Mutating a helical minibinder against a cupin domain protein

The target, a cupin domain-containing protein from Chloroflexota: MAEGQRTRTLDREAAPRNSFERSAKHHAELRQRMQTGRVVIEADKQPWEQTRQGLCRHYLCREADTGSVLYQWKVFIHDIRNHSGKHRHQGGLVIYVIEGEGYTEVNDEKFEWEAGDLLLLPITPGGVVHKHYNKRPGQNCKWMAFIYRNYSDAIGYYLEQKENSPDFK

The starting binder, 69 residues long: GRRVSFEEAYERLAEQMNELLMQAAQLLYRAIMQPMSPEEKRELQQQVQELNVELDFLIMQMQQVMRRR

Backbone model:
């Protein structure tokens, strides 16, 4: 009994006439993404970006994501050639060290890490002032970072850049 | 008798969120770095979405705590 479906669920009107129609289209796109989107994006096909914090490559990024079911997450690799910038932001950032060894200064305390380690910059009042270092400049040092976008959006993920990475200039 | 201070409420919620963020990141790391069957991908997707729901609930509570400061 599908004969009654000749009335189109979408009007052929080219432009939405109001915010309700725009919202309905947006929600339809989100439902489609939830059902058929990709879980994983291939790392080697994403471009490198220069940022004040360093050299980054994104796997999941809302602005560049083309269909992942996991649109709530921001996931990227940071290539630390010398050291990152120094900045303060709220935590809730998880880091998995992929390659190399380094350390992170948090409020003048030094925390060493190496490939295979998992780091948490925790959610905490006032945020976390930190800076990451490659212990062996000239050798690879890379890590993957994970940010839950719904959290960062909700609190206005505060960023105070104190020093740039030398990889930015 | 004591009321829960902003700092205590914030720290309790932050600890719960930190734990869930770690669990989700470990699942996502596996999905990105390891080959997975289609069934394993669907299971991982479901696990991450369940964690997202819990995180969203905690975020709402955190916003309420922050507004009452």
């Amino acid at each position: 009994m599908a004969e009654g479906q000749r009335t189109r669920t979408l009007d052929r009107e080219a432009a939405p006439r109001n915010s309700f129609e725009r919202s309905a289209k947006h929600h339809a796109e989100l439902r489609q993404r939830m059902q058929t989107g990709r879980v994983v994006i291939e790392a080697d096909k994403q471009p490198w970006e220069q940022t004040r914090q360093g050299l980054c490559r994104h796997y999941l990024c809302r602005e560049a994501d083309t269909g992942s079911v996991l649109y709530q997450w921001k996931v990227f690799i940071h290539d630390i050639r010398n050291h990152s910038g120094k900045h303060r932001h709220q935590g809730g950032l998880v880091i998995y060290v992929i390659e190399g060894e380094g350390y992170t200064e948090v409020n003048d305390e030094k925390f060493e890490w190496e490939a295979g380690d998992l780091l948490l910059l925790p959610i905490t009042p006032g945020g976390v002032v930190h800076k990451h270092y490659n212990k062996r400049p000239g050798q690879n040092c890379k890590w993957m970072a994970f940010i839950y976008r719904n959290y960062s959006d909700a609190i206005g993920y505060y960023l105070e850049q104190k020093e740039n990475s030398p990889d930015f200039k | 008798g004591r009321r829960v201070s902003f700092e205590e409420a914030y720290e309790r919620l932050a600890e719960q969120m930190n734990e869930l963020l770690m669990q989700a990141a470990q699942l996502l790391y596996r999905a990105i770095m390891q080959p997975m069957s289609p069934e394993e991908k669907r299971e991982l997707q479901q696990q991450v979405q369940e964690l997202n729901v819990e995180l969203d609930f905690l975020i709402m509570q955190m916003q309420q705590v922050m507004r009452r400061r």

The site was a largely hydrophobic surface of β-strands and neighbouring loops and helices. The binder's first helix lay across target Trp73, Val94, Leu120 and Phe146 and reached the loop from Pro122 to Pro125. Its second helix ran from target Val69 past Tyr148 to Ala154. All structures and binding outcomes here were computed, and none has been measured. Each mutant was made from, and compared with, the best design so far, called the current lead.

The first mutant combined E11I, Q45L and Q63Y, and its predicted hold on the target was neither tighter nor looser. Leu45 in the second helix kept the glutamine's contact with target Val69 and added Val39 and Leu70, suitable neighbours for an aliphatic side chain. Tyr63, however, lost target Ala154, and Ile11 found no lasting partner. Gains and losses may have cancelled, and the starting design remained the lead.

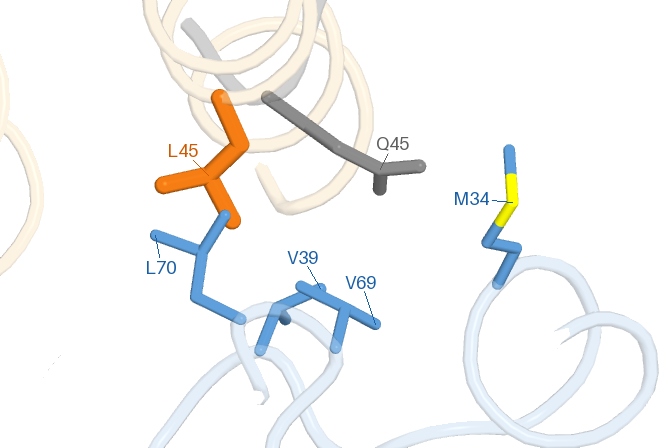
Q45L beside target Met34, Val39, Val69 and Leu70, with the old side chain in gray, the new one in orange and target residues in blue. Dashes in these pictures mark polar contacts in a single prediction; the text counts only contacts that most of the models share.

Together, A31V, N52A and D56F were expected to weaken binding greatly. No reliable placement of the binder emerged, so only the old contacts offered clues. In the second helix, Asn52 had hydrogen-bonded to target Trp73 and Tyr148, and Asp56 to Tyr148 and Asn150, whereas Ala31 had only grazed the target. Neither an alanine nor a phenylalanine side chain can form such bonds, which plausibly explained the loss.

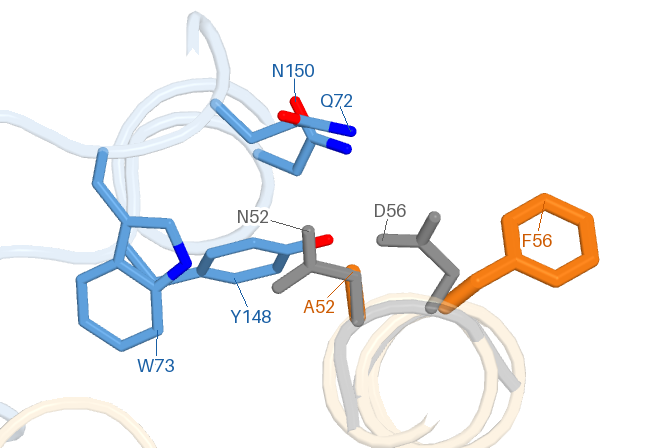
N52A and D56F, overlaid on the earlier design's pose, with target Gln72, Trp73, Tyr148 and Asn150.

The Y29K mutant was predicted to bind about as strongly as the lead, and was not adopted. Like the tyrosine, Lys29 in the first helix rested against target Tyr96 and Phe146. The methylene groups of lysine can lie along aromatic rings, so a ring on the binder seemed dispensable here.

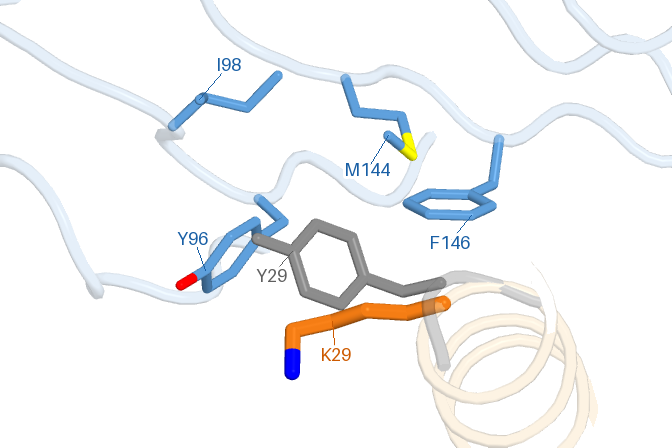
Y29K with target Tyr96, Ile98, Met144 and Phe146.

With A25Y and M66I, the modelled hold became far looser, and the complex had no dependable arrangement. Ala25, in the first helix, had sat against target Val94 and Phe146, while Met66 touched Ile155 from the end of the second. A tyrosine probably could not fit where a methyl group had met the sheet, although the two mutations were not tested separately.

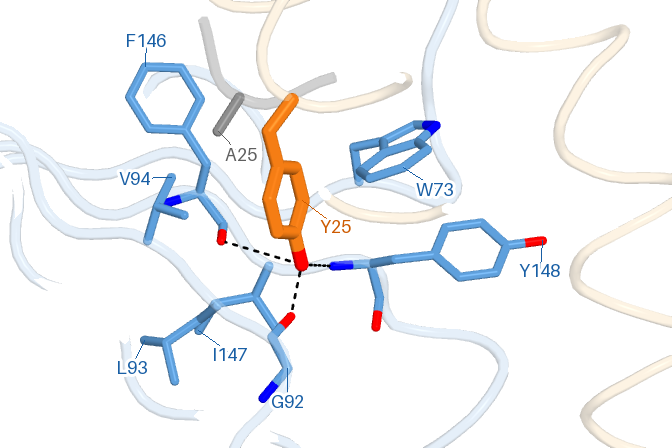
A25Y with target Trp73, Val94, Phe146 and Tyr148.

Y29E was expected to weaken binding. Glu29 still touched target Tyr96 and Phe146, so the contacts alone did not explain the decline. Since lysine had been tolerated, charge as such was an unlikely cause. Glutamate has a shorter hydrocarbon stretch, and its carboxylate may have been poorly suited to the electron-rich faces of these rings.

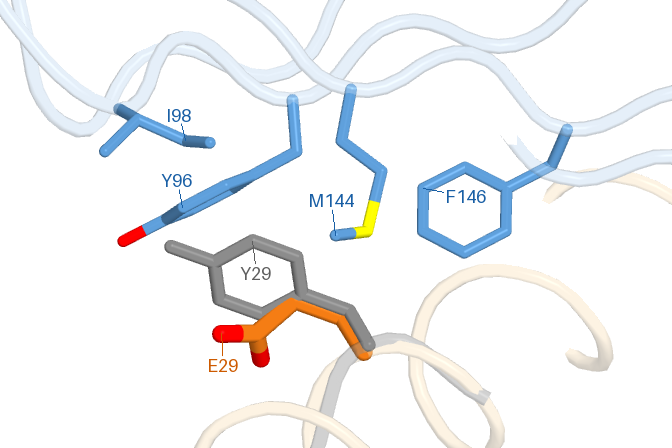
Y29E with target Tyr96, Ile98, Met144 and Phe146.

The L21M mutant was predicted to bind more strongly, and became the current lead. Leu21, midway along the first helix, had touched target Trp73, Gly92 and Tyr148. Methionine kept the first two and exchanged Tyr148 for Ile123 and Tyr151. Its longer, unbranched chain apparently fitted this hydrophobic space better, even though binder Tyr10 lost a hydrogen bond to target Gln90.

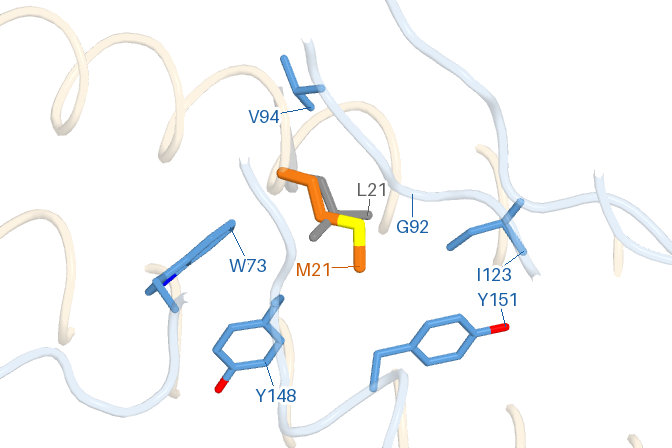
L21M with target Trp73, Gly92, Ile123, Tyr148 and Tyr151.

Introducing V48I and N52V left the computed hold much looser. Residue 48 shifted from target Leu70 to Trp73. Val52 still lay against target Trp73 and Tyr148 but made neither of the asparagine's hydrogen bonds, and binder Gln49 lost its bond to the backbone of target Val69. Nonpolar contact seemed a poor substitute for this polar network, though Ile48 may have shared the blame.

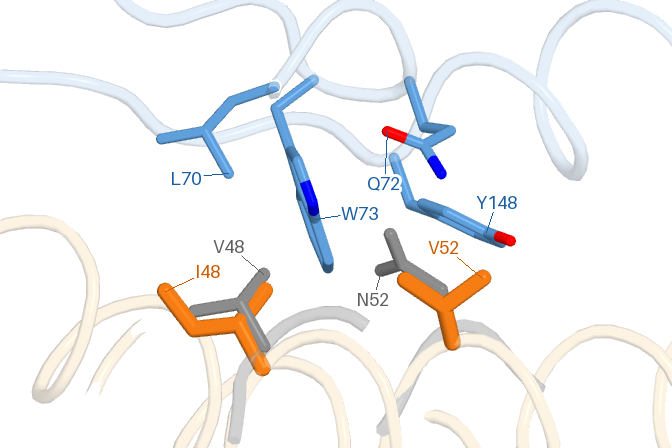
N52V and V48I with target Leu70, Gln72, Trp73 and Tyr148.

The combination of M21L, A24I and L55I was expected to weaken binding sharply. Leu21 returned to its earlier partners, giving up target Ile123 and Tyr151. Ile24 touched only target Trp73, as alanine had, and Ile55 lost that ring while keeping Tyr148. The reversion undid a predicted gain, and the two β-branched isoleucines may also have packed awkwardly near the tryptophan.

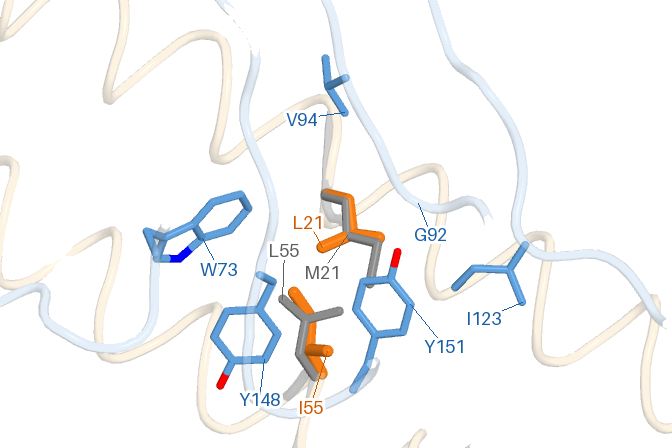
M21L and L55I with target Trp73, Gly92, Ile123, Tyr148 and Tyr151.

The mutant carrying Y10H and I32F was predicted to bind more strongly, and took over as lead. Near the end of the first helix, Phe32 retained the isoleucine's contacts with target Val40, Tyr59, Val75 and Met144 and added Ile41 and Leu60. His10 kept target Thr124 and Pro125 but lost Ile123. Fuller coverage of a hydrophobic patch by the phenyl ring was the likelier source of the gain, but neither mutation was isolated.

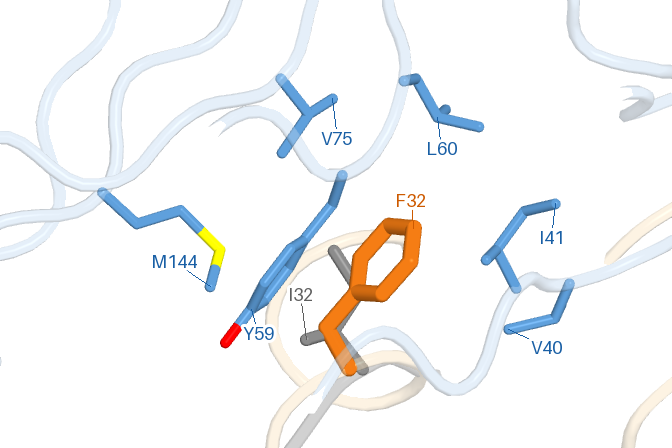
I32F with target Val40, Ile41, Tyr59, Leu60, Val75 and Met144.

When F6W, H10Y and F32V were made together, the modelled hold loosened. Val32 no longer reached target Ile41, Leu60 or Val75, and Trp6 lost the phenylalanine's contact with Pro125. Tyr10 regained target Ile123 and hydrogen-bonded to the backbone of Thr124, evidently without making up the difference. The result was consistent with a preference for a large side chain at position 32.

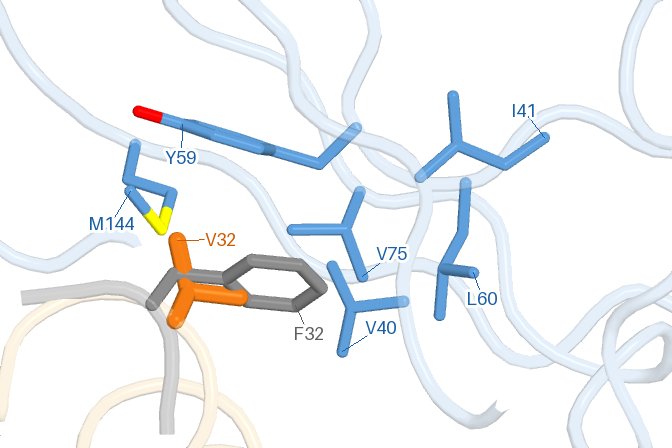
F32V with target Val40, Ile41, Tyr59, Leu60, Val75 and Met144.

E7L, N18E and L28I, all in the first helix, were expected to improve binding, and this mutant became the current lead. Glu18 preserved the asparagine's packing against target Leu120, Pro122 and Ile123 and its hydrogen bond to the Ile123 backbone. Ile28 added target Leu70 to Trp73 and Phe146, while Leu7 only brushed Pro125. Elsewhere, binder His10 reached target Ile123, Lys41 met target Val39, and Arg42 bonded to the backbone of target Gln35, although Tyr29 and Phe32 lost target Met144. The benefit may have come from a slight resettling of both helices, and could not be assigned to one mutation.

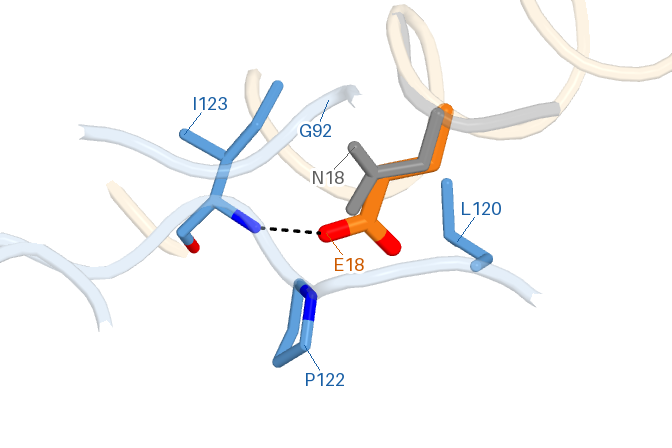
N18E with target Gly92, Leu120, Pro122 and Ile123.

The double mutant M62F and Q63F was predicted to bind less strongly. Late in the second helix, Phe62 scarcely reached target Ile123, like the methionine before it. Phe63 touched target Ala154 and Ile155 but gave up the glutamine's hydrogen bond to the Ala154 backbone. Binder His10 also lost target Ile123 and Thr124. The added hydrophobic bulk apparently did not repay these losses.

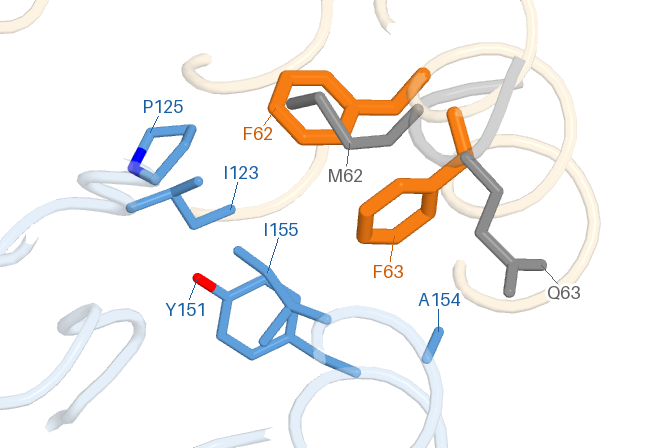
Q63F and M62F with target Ile123, Pro125, Tyr151, Ala154 and Ile155.

With M22G, A25K and N52Q, the predicted hold was far looser, and the binder could not be placed reliably. Glycine removed a side chain that had covered target Val94, Leu118 and Leu120, and it also favours helices poorly. Lysine brought length and charge to the spot facing target Val94 and Phe146. Glutamine kept an amide at position 52, but one methylene farther out. Any of the three could have been responsible.

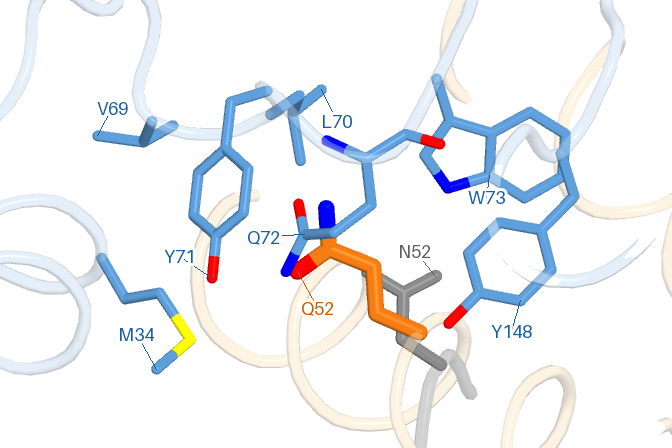
N52Q, overlaid on the earlier design's pose, with target Leu70, Gln72, Trp73 and Tyr148.

R42F, Q46A and N52Y were expected to weaken binding severely. Arg42, early in the second helix, had bonded to the backbone of target Gln35 and Gly37, whereas Phe42 made no lasting contact. Ala46 lost only a marginal one. Tyr52 hydrogen-bonded to target Gln72 and Trp73 but not to Tyr148, and binder Gln49 lost its bond to target Val69. The bulky ring may have disturbed the polar network, compounding the loss of the arginine.

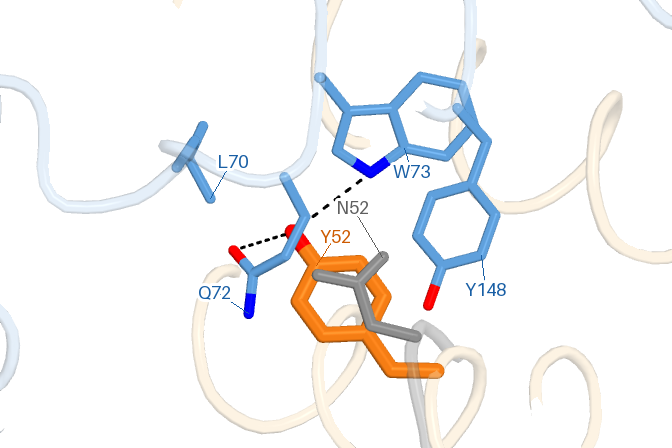
N52Y with target Leu70, Gln72, Trp73 and Tyr148.

The mutant with A14V, F32V and Q49M was predicted to bind much less strongly. Val32 touched target Val40, Tyr59 and Met144 but abandoned Ile41, Leu60 and Val75. Met49 lost the glutamine's hydrogen bonds to target Val69 and Gln72. Val14 stayed against target Ile123, while binder His10 lost Ile123 and Thr124 on that loop. Each mutation thus offered a possible cause.

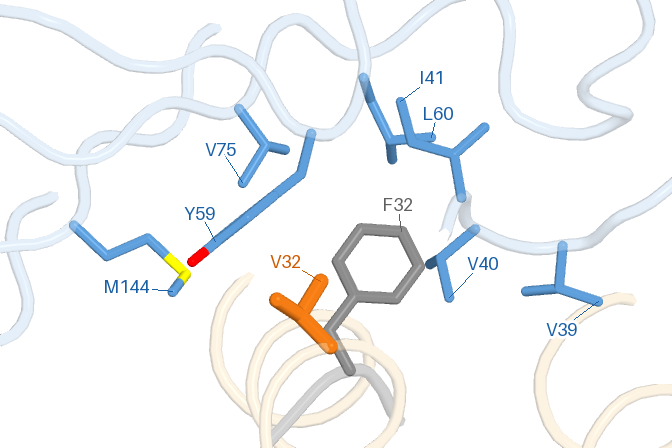
F32V with target Val40, Ile41, Tyr59, Leu60, Val75 and Met144.

A14V alone also made the computed hold far looser. Valine touched target Ile123 just as alanine had, but His10, one helical turn away, lost target Ile123, Thr124 and Pro125. The two extra methyl groups probably wedged the helix away from the loop. This mutation could therefore have accounted for much of the preceding triple mutant's decline.

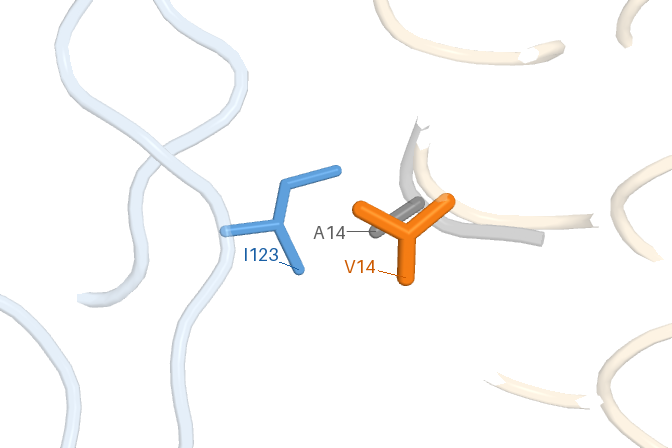
A14V with target Ile123.

The best design overall was the lead that carried E7L, Y10H, N18E, L21M, L28I and I32F. Its modelled interface was a confident one, and it was predicted to bind far better than the starting design.

Its sequence: GRRVSFLEAHERLAEQMEELMMQAAQLIYRAFMQPMSPEEKRELQQQVQELNVELDFLIMQMQQVMRRR

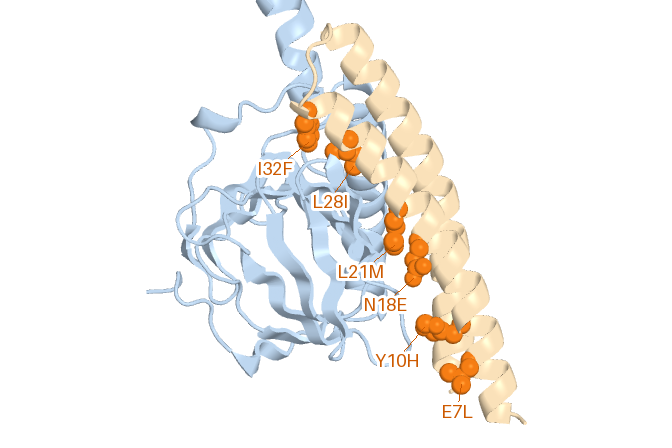
The whole final complex, with the target in pale blue, the binder in pale orange and the side chains that differ from the start as orange spheres.

The predictions favoured a first helix whose side chains matched the space the target offered. Binder position 21 did better with flexible methionine than with leucine between target Trp73, Ile123 and Tyr151. A large hydrophobic residue, phenylalanine, appeared to suit position 32 against target Ile41, Tyr59, Leu60 and Val75, while Met22 and Ile28 covered the nonpolar surface in between. Alanine was favoured at position 14, against target Ile123, and probably at 25, against Val94 and Phe146. Position 29 accepted tyrosine or lysine, but did worse with glutamate.

On the second helix, the predictions favoured keeping the hydrogen-bonding residues Arg42, Gln49, Asn52, Asp56 and Gln63. Asn52, which bridged target Trp73 and Tyr148, had the most consistent support: every mutant replacing it fared far worse, although each carried other mutations too. The changes to avoid, by these predictions, were enlarging the closely packed alanines, shrinking Phe32, and trading the polar network for hydrophobic bulk.